# Editing a nanobody against a cytochrome b5 domain

A lysine sits on a loop of the target, offering a binder both a positive charge and a long hydrocarbon stem. Nearby lie aspartates and a nonpolar patch formed partly by helices. The target is a cytochrome b5 heme-binding domain-containing protein from Selaginella moellendorffii, and the binder is a nanobody, numbered sequentially along its chain. Every structure and binding outcome here is a computer prediction, not a measurement.

Target: MPPPKQRNKVPFEKGFSQMDWLKLTQSHPDLAGLKGRSNRRMIAMEEVKQHRKQDDAWTVLRGRVYNITPYLNFHPGGLDMLMKAAGKDCTSLFNKYHAWVNAEFLLERCLLGALEQ

Starting nanobody: QVQLQESGGGLVMTGGSLRLSCAVSGRTFIFYPTAWFRQAPGKEREFVSGMKAFTGSTYSADSVKDRFTISRDKTKNTVYLQMNSLKPEDTAVYYCAADRSGNTRGLSDPSEYDYWGQGTQVTVSS

Here is the predicted structure of the unmutated complex.
């Protein structure tokens, strides 16, 4: 159960604020790790399920596949809570707890492709 | 732009220790995979030890994993290689490298790294 509402109790790491995240998304040349590949490819769920380690984590949100590894240490609800989404479709969980957050804006630079049906 | 500068190399006796430093220009170096490679005369550049971006997970070549440790100091924007129990076969030029991508795939392929330092010589004598 990810409790994202403990904003005053989550330890603040220097360099990992939400402002630092926004700066990183503007300055990093290849945050998603595409290495020149298109972020429009179709990705099978079987491939997504292989990326569930703390140093190699993907998730699916609203039909899009994201490399969430770069965001783990910036997540206000904590790294462990976001890792529960790794290798999975997190759409239902996200909508339940983050309905007012524009995740597509936050994770735009982490997009790897679309989920294959 | 990322620039890398190694230091700390030198001559050391077998069984000794050295600590190599890689000064990284650029405010957010911890967001790039970094690694140490080495190259002995007449040999290909080989992976020594690496650190993944973001989480800082480390990996080392089997030949050094019990003797060498990669680390970083975020306040000094510096990556280190602590080398213990040195052997003559560790003699090489040691290079620091960084990848500009959030790629989470293997650390050991030198073609994945975009930025390289000039290298620092380590010589281990008997």
């Amino acid at each position: 159960m990810p409790p994202p509402k403990q904003r005053n109790k989550v330890p603040f790491e220097k360099g990992f604020s939400q402002m630092d995240w926004l700066k990183l998304t503007q300055s990093h040349p290849d945050l998603a790790g595409l290495k020149g590949r298109s972020n429009r490819r179709m990705i099978a769920m079987e491939e997504v399920k292989q990326h569930r380690k703390q140093d190699d984590a993907w998730t699916v949100l609203r039909g899009r596949v994201y490399n969430i590894t770069p965001y783990l240490n910036f997540h206000p609800g904590g790294l462990d809570m976001l890792m529960k989404a790794a290798g999975k479709d997190c759409t239902s969980l996200f909508n339940k707890y983050h309905a007012w957050v524009n995740a597509e804006f936050l994770l735009e630079r982490c997009l790897l492709g679309a989920l294959e049906q | 732009q990322v620039q890398l500068q190694e230091s700390g190399g030198g001559l050391v006796m077998t069984g000794g220790s050295l600590r190599l430093s890689c000064a990284v220009s650029g405010r957010t170096f911890i967001f790039y995979p970094t690694a140490w490679f080495r190259q002995a005369p007449g040999k290909e550049r080989e992976f020594v030890s690496g650190m993944k971006a973001f989480t800082g997970s480390t990996y080392s070549a089997d030949s050094v994993k019990d003797r060498f440790t990669i680390s970083r100091d975020k306040t000094k924007n510096t990556v280190y290689l602590q080398m213990n129990s040195l052997k003559p076969e560790d003699t090489a030029v040691y290079y620091c490298a960084a990848d500009r991508s959030g790629n989470t795939r293997g650390l050991s392929d030198p073609s994945e790294y975009d930025y390289w330092g000039q290298g620092t010589q380590v010589t281990v004598s008997s």

At the outset, CDR1 lies against the target's F16, L24, H28, P29 and F74. CDR2 reaches its L31, D55 and P70, while CDR3 meets its D30, D56 and the lysine, K35. Each variant is built on the working design, the best so far, and compared with it.

## D99Y/S101N

Q: Can the D99Y/S101N variant out-bind the working design?

A: No, it is predicted to fall far short. In CDR3, D99 forms a salt bridge with the target's K35, while S101 hydrogen-bonds to its D30 and rests against K35. The variant has no reliable pose. Tyrosine removes a charge and asparagine adds bulk, so either could be responsible.

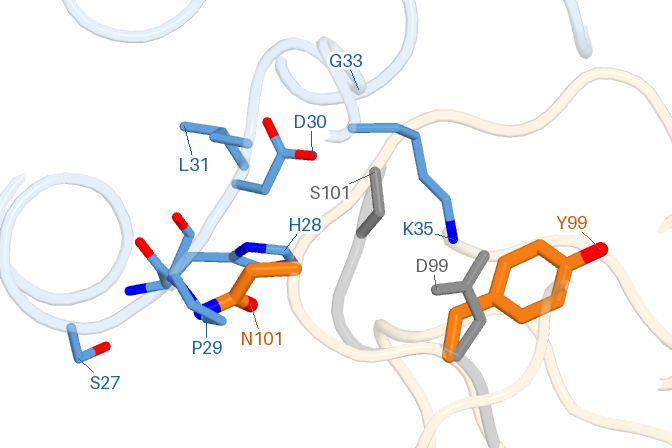
D99Y/S101N laid onto the earlier pose near the target's D30 and K35, with old side chains gray, new ones orange and target residues blue. Each close-up shows one of several predicted models, with close polar atoms joined by dashes; some don't hold up in repeat predictions, and the text doesn't count them.

## S57P

Q: Suppose we introduce S57P. What happens to binding?

A: Predicted binding decreases. S57 in CDR2 touches the target's D55, and with proline the model finds no dependable placement. Proline restricts the backbone, which may distort this stretch.

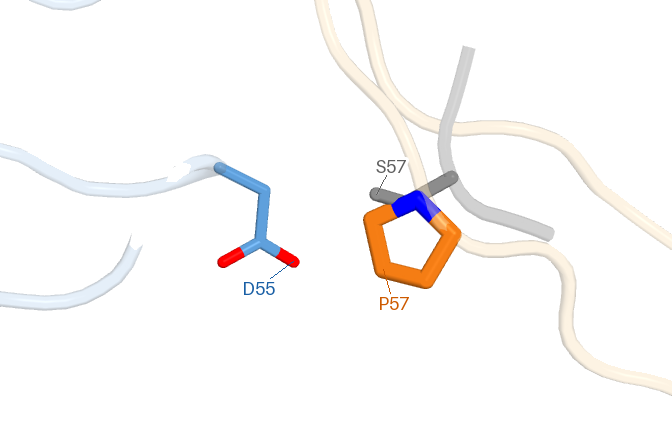
S57P beside the target's D55.

## Y32P

Q: Is binding increased, decreased or unchanged by Y32P?

A: Decreased, in the prediction. The ring of Y32 in CDR1 lies against the target's H28 and P29. The variant's pose is uncertain, but proline probably cannot replace that broad aromatic face.

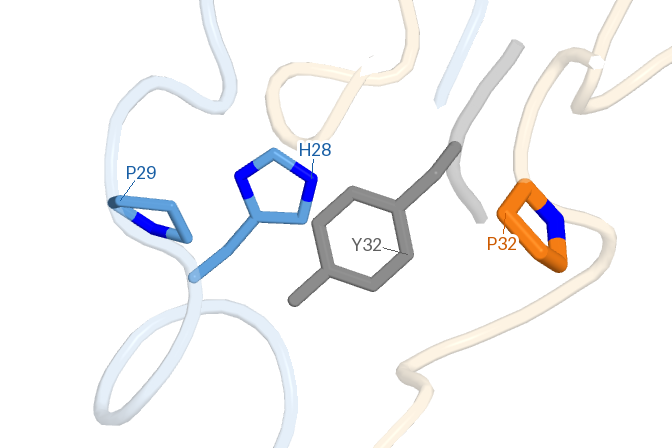
Y32P with the target's H28 and P29.

## F54Y/N103T

Q: Does the F54Y/N103T variant hold the target more tightly?

A: Seemingly not; its modelled grip loosens. F54 in CDR2 sits against the target's L31 and P70, and its backbone hydrogen-bonds to N73. N103 in CDR3 touches the target's K35. No clear pose emerges. A hydroxyl may be unwelcome among nonpolar neighbors, though the threonine could also be at fault.

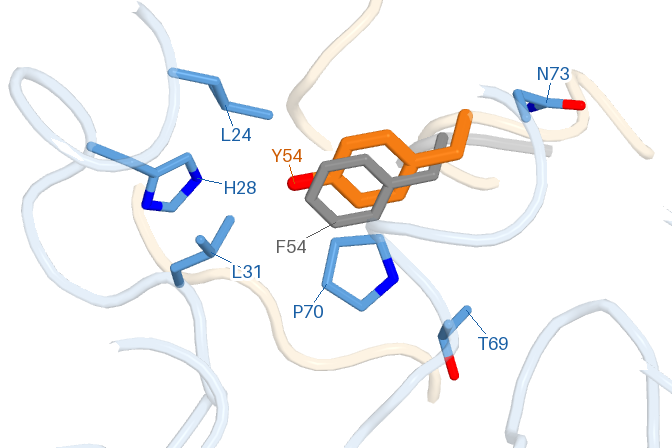
F54Y near the target's L31, P70 and N73.

## S57G/G102H

Q: Is S57G/G102H worth making?

A: Not for binding; little change is expected. In CDR3, G102 makes a backbone-to-backbone hydrogen bond with the target's D30, whereas histidine instead lies against its G33, T69 and P70. Glycine at 57 gives up contact with the target's D55, and the binder's Y59 loses its hydrogen bond there too. Gains and losses may cancel, and the working design stays.

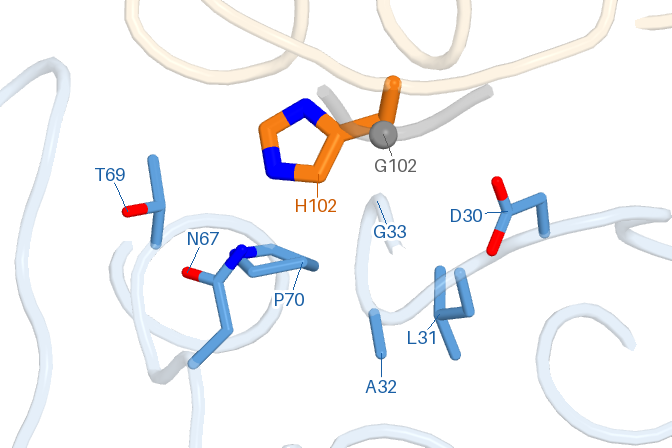
G102H among the target's D30, G33, T69 and P70.

## S101D

Q: Should S101D go into an affinity-maturation round?

A: No; it is predicted to undermine binding. The hydroxyl-bearing S101 hydrogen-bonds to the target's D30, and the variant cannot be placed with confidence. Although the target's K35 is close, aspartate would put a negative charge beside D30, a likely source of repulsion.

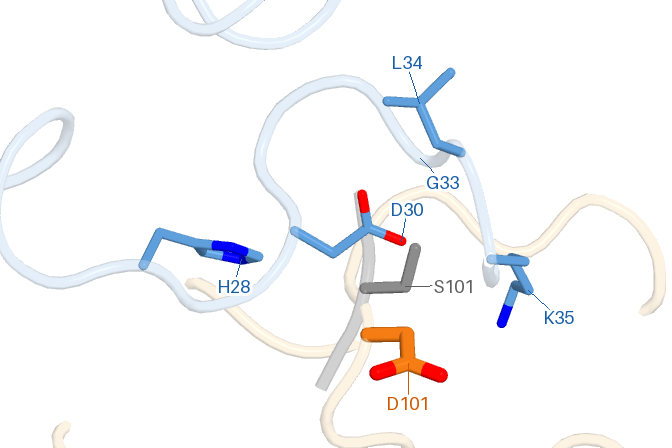
S101D near the target's D30 and K35.

## G102A/E112D

Q: Can G102A/E112D out-bind the working design?

A: Yes, by a large predicted margin. Alanine keeps the backbone bond to the target's D30 and adds contact with its L31. Also in CDR3, the shorter D112 retains the salt bridge to the target's K35 and gains a backbone hydrogen bond with it. These gains apparently outweigh the loss of hydrogen bonds from binder F54 to N73 and binder Y59 to D55. Neither edit can be credited alone, and both enter the working design.

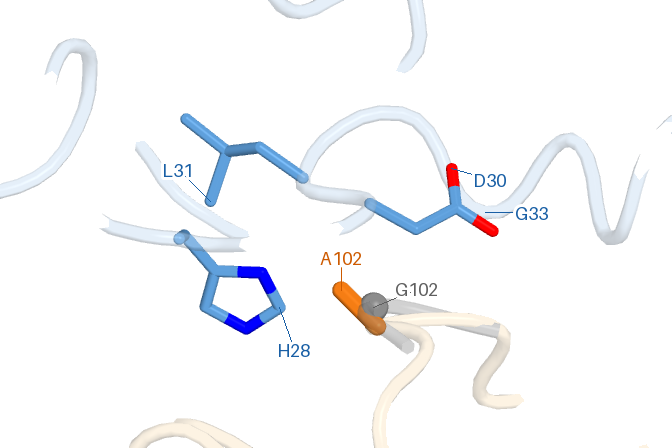
G102A beside the target's D30 and L31.

## F54E/T104I

Q: If we introduce F54E/T104I, what happens to binding?

A: Predicted binding drops sharply. The binder's F54 now nestles against the target's L24, L31 and P70, and T104 in CDR3 hydrogen-bonds to the backbone of the target's D55. The variant has no trustworthy pose. Glutamate brings charge to a greasy patch and isoleucine removes a hydroxyl; either could be costly.

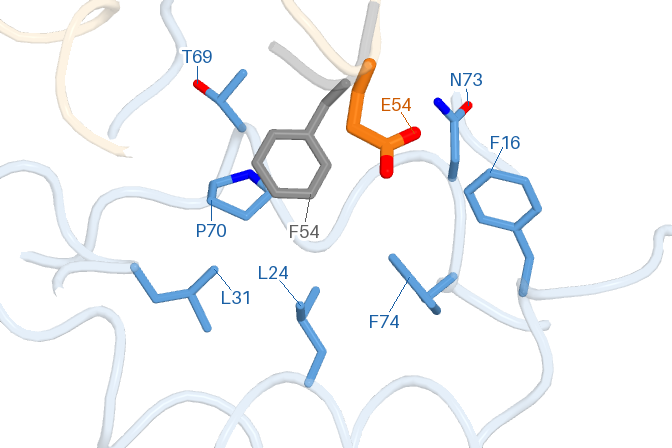
F54E laid onto the earlier pose among the target's L24, L31 and P70.

## F54Y/A102Q

Q: How should we classify the effect of F54Y/A102Q on binding?

A: As a large predicted decrease. The binder's F54 and A102 both touch the target's L31, and the variant finds no settled position. Larger, more polar side chains may fit poorly together here. Both variants carrying F54Y lose ground, which casts suspicion on tyrosine without isolating it.

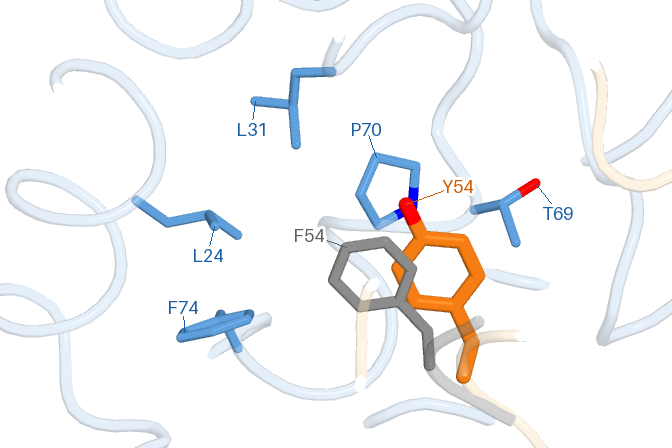
F54Y near the target's L24, L31 and P70.

## F31L/S57I

Q: Does F31L/S57I tighten the hold on the target?

A: Seemingly not; the computed grip is far weaker. The binder's F31 in CDR1 touches the target's L24 and F74. Leucine keeps L24 and the backbone bond to the target's H28, which it also leans on, but loses F74. Isoleucine at 57 still touches the target's D55 but lacks the hydrogen bond that serine now makes. Either the missing ring or the missing hydroxyl could matter.

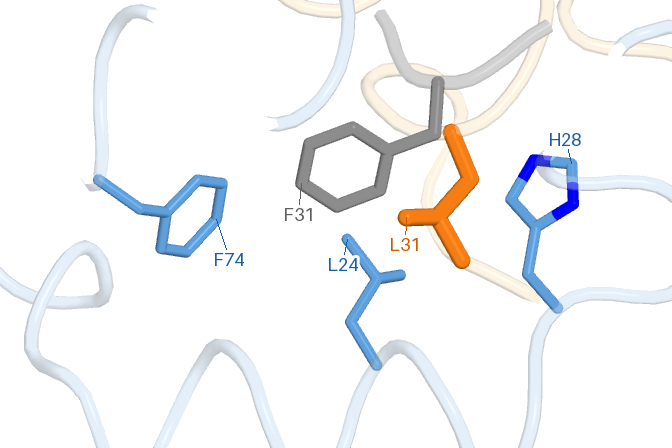
F31L with the target's L24, H28 and F74.

## D109R

Q: Is D109R worth making?

A: Probably, yes; a gain in binding is predicted. Neither residue at this CDR3 position contacts the target steadily. However, the binder's T104 gains a hydrogen bond to the target's D56 and settles against D56 and T69. The charge reversal may act indirectly by shifting the loop. D109R joins the working design.

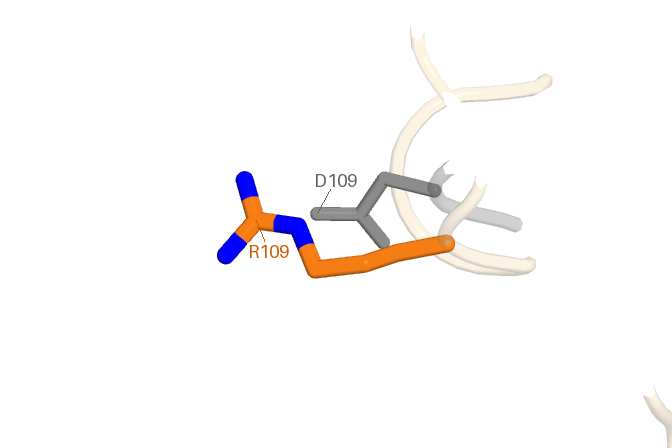
D109R, with no target residue close enough to draw.

## D112I

Q: Should D112I go into a maturation round?

A: No; the model suggests it weakens binding. Isoleucine keeps the backbone bond to the target's K35 and lies against that lysine, while the binder's R105 gains a hydrogen bond to the target's H51 and a salt bridge to its D56. But the binder's T104 leaves T69, and its L107 leaves K35. An acid may suit the lysine's surroundings better, or help hold CDR3 in shape.

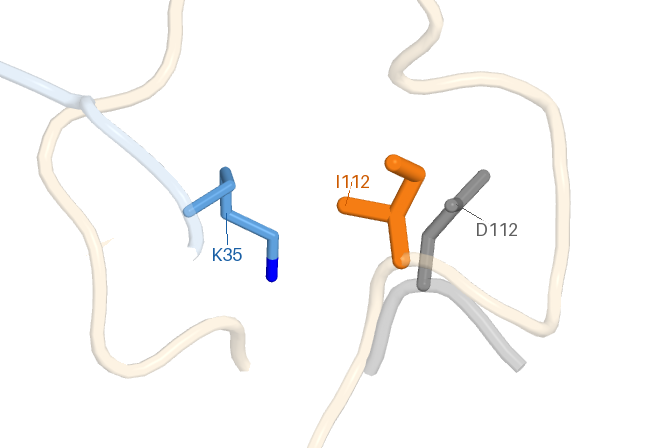
D112I beside the target's K35.

## Y32L

Q: Can the Y32L variant out-bind the working design?

A: No, the prediction has it falling short. Leucine reaches the target's H28 but not P29. The binder's T28 gains contact with the target's S27, but binder F54 loses L24, and binder K74 loses a salt bridge to the target's E13. Together with Y32P, this suggests that spanning H28 and P29 takes a broad ring.

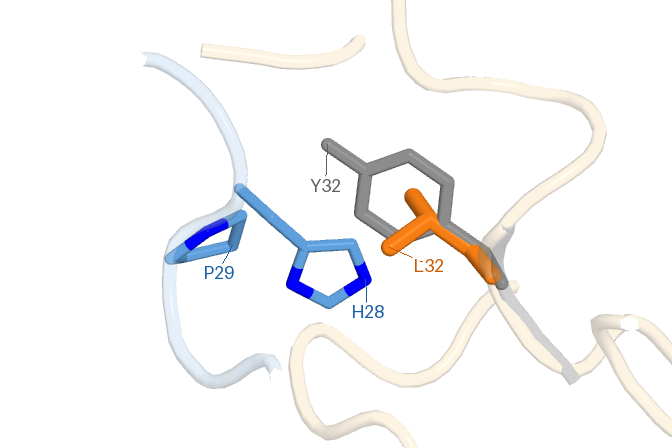
Y32L with the target's H28 and P29.

## N103D

Q: Suppose we introduce N103D. What does binding do?

A: Predicted binding stays put. Asparagine and aspartate both rest against the target's K35, and no new salt bridge appears. An acid near a lysine apparently brings no automatic reward, so N103 remains.

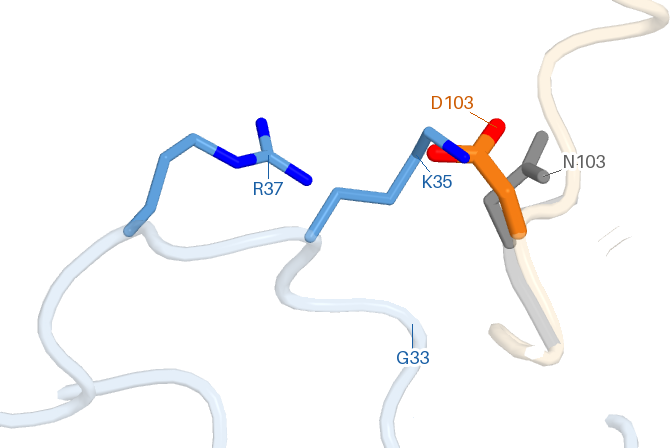
N103D near the target's G33, K35 and R37.

## F29A

Q: Does F29A leave binding increased, decreased or unchanged?

A: Increased, according to the model. This CDR1 position has no steady target contact before or after. Elsewhere, the binder's N103 picks up the target's G33, while binder T55 lets go of the target's D55. These shifts do not clearly explain the gain. F29A is carried forward.

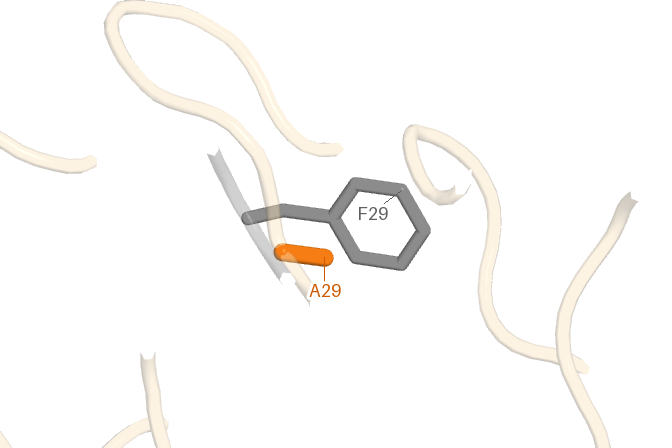
F29A, with no target residue near enough to show.

## R105P

Q: Does the R105P variant cling more tightly?

A: Seemingly not; its predicted grip slackens. Arginine and proline alike only graze the target's K35. Binder T55 regains D55, but binder N103 loses G33, and T104 loses its contact and hydrogen bond with the target's D56. Proline probably bends CDR3 away from these partners, so R105 stays.

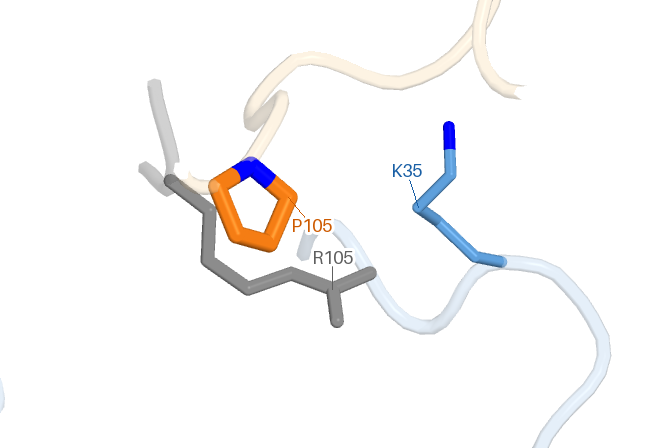
R105P near the target's K35.

## The resulting design

The best design carries F29A/G102A/D109R/E112D. It is predicted to bind far better than the start, with a confidently modelled interface.

Final nanobody: QVQLQESGGGLVMTGGSLRLSCAVSGRTAIFYPTAWFRQAPGKEREFVSGMKAFTGSTYSADSVKDRFTISRDKTKNTVYLQMNSLKPEDTAVYYCAADRSANTRGLSRPSDYDYWGQGTQVTVSS

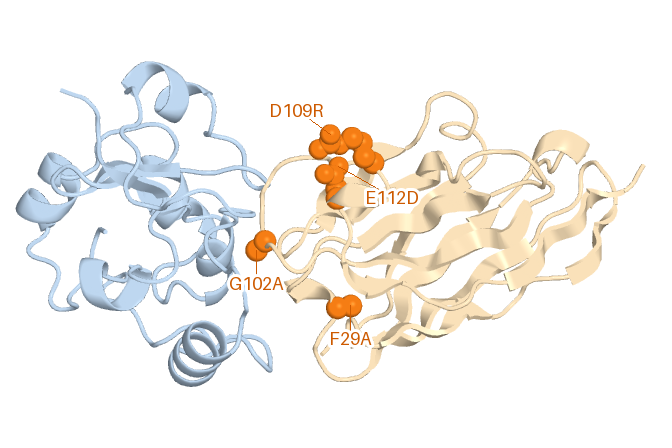
The whole final complex, with the target pale blue, the binder pale orange and side chains that differ from the start as orange spheres.

## What this target wants

The predictions favor aromatic rings at binder positions 31, 32 and 54: F31 on the target's L24, Y32 across its H28 and P29, and F54 against its L24, L31 and P70. The evidence is cleanest for Y32, since the others change only in paired edits.

Around the target's aspartates, they favor small hydroxyl side chains, with S57 at D55, S101 at D30 and T104 at D56. Binder K52 adds a salt bridge to D55, and A102 touches L31 while keeping its backbone bond to D30. Near the target's K35, the favored design has acids at 99, for a salt bridge, and at 112, which bonds through the backbone. Away from direct contact, A29 and R109 improve predicted binding.

The predictions argue against proline at binder positions 32, 57 and 105, an acid at 101, leucine at 32 and isoleucine at 112. More tentatively, they also disfavor polar groups at 54.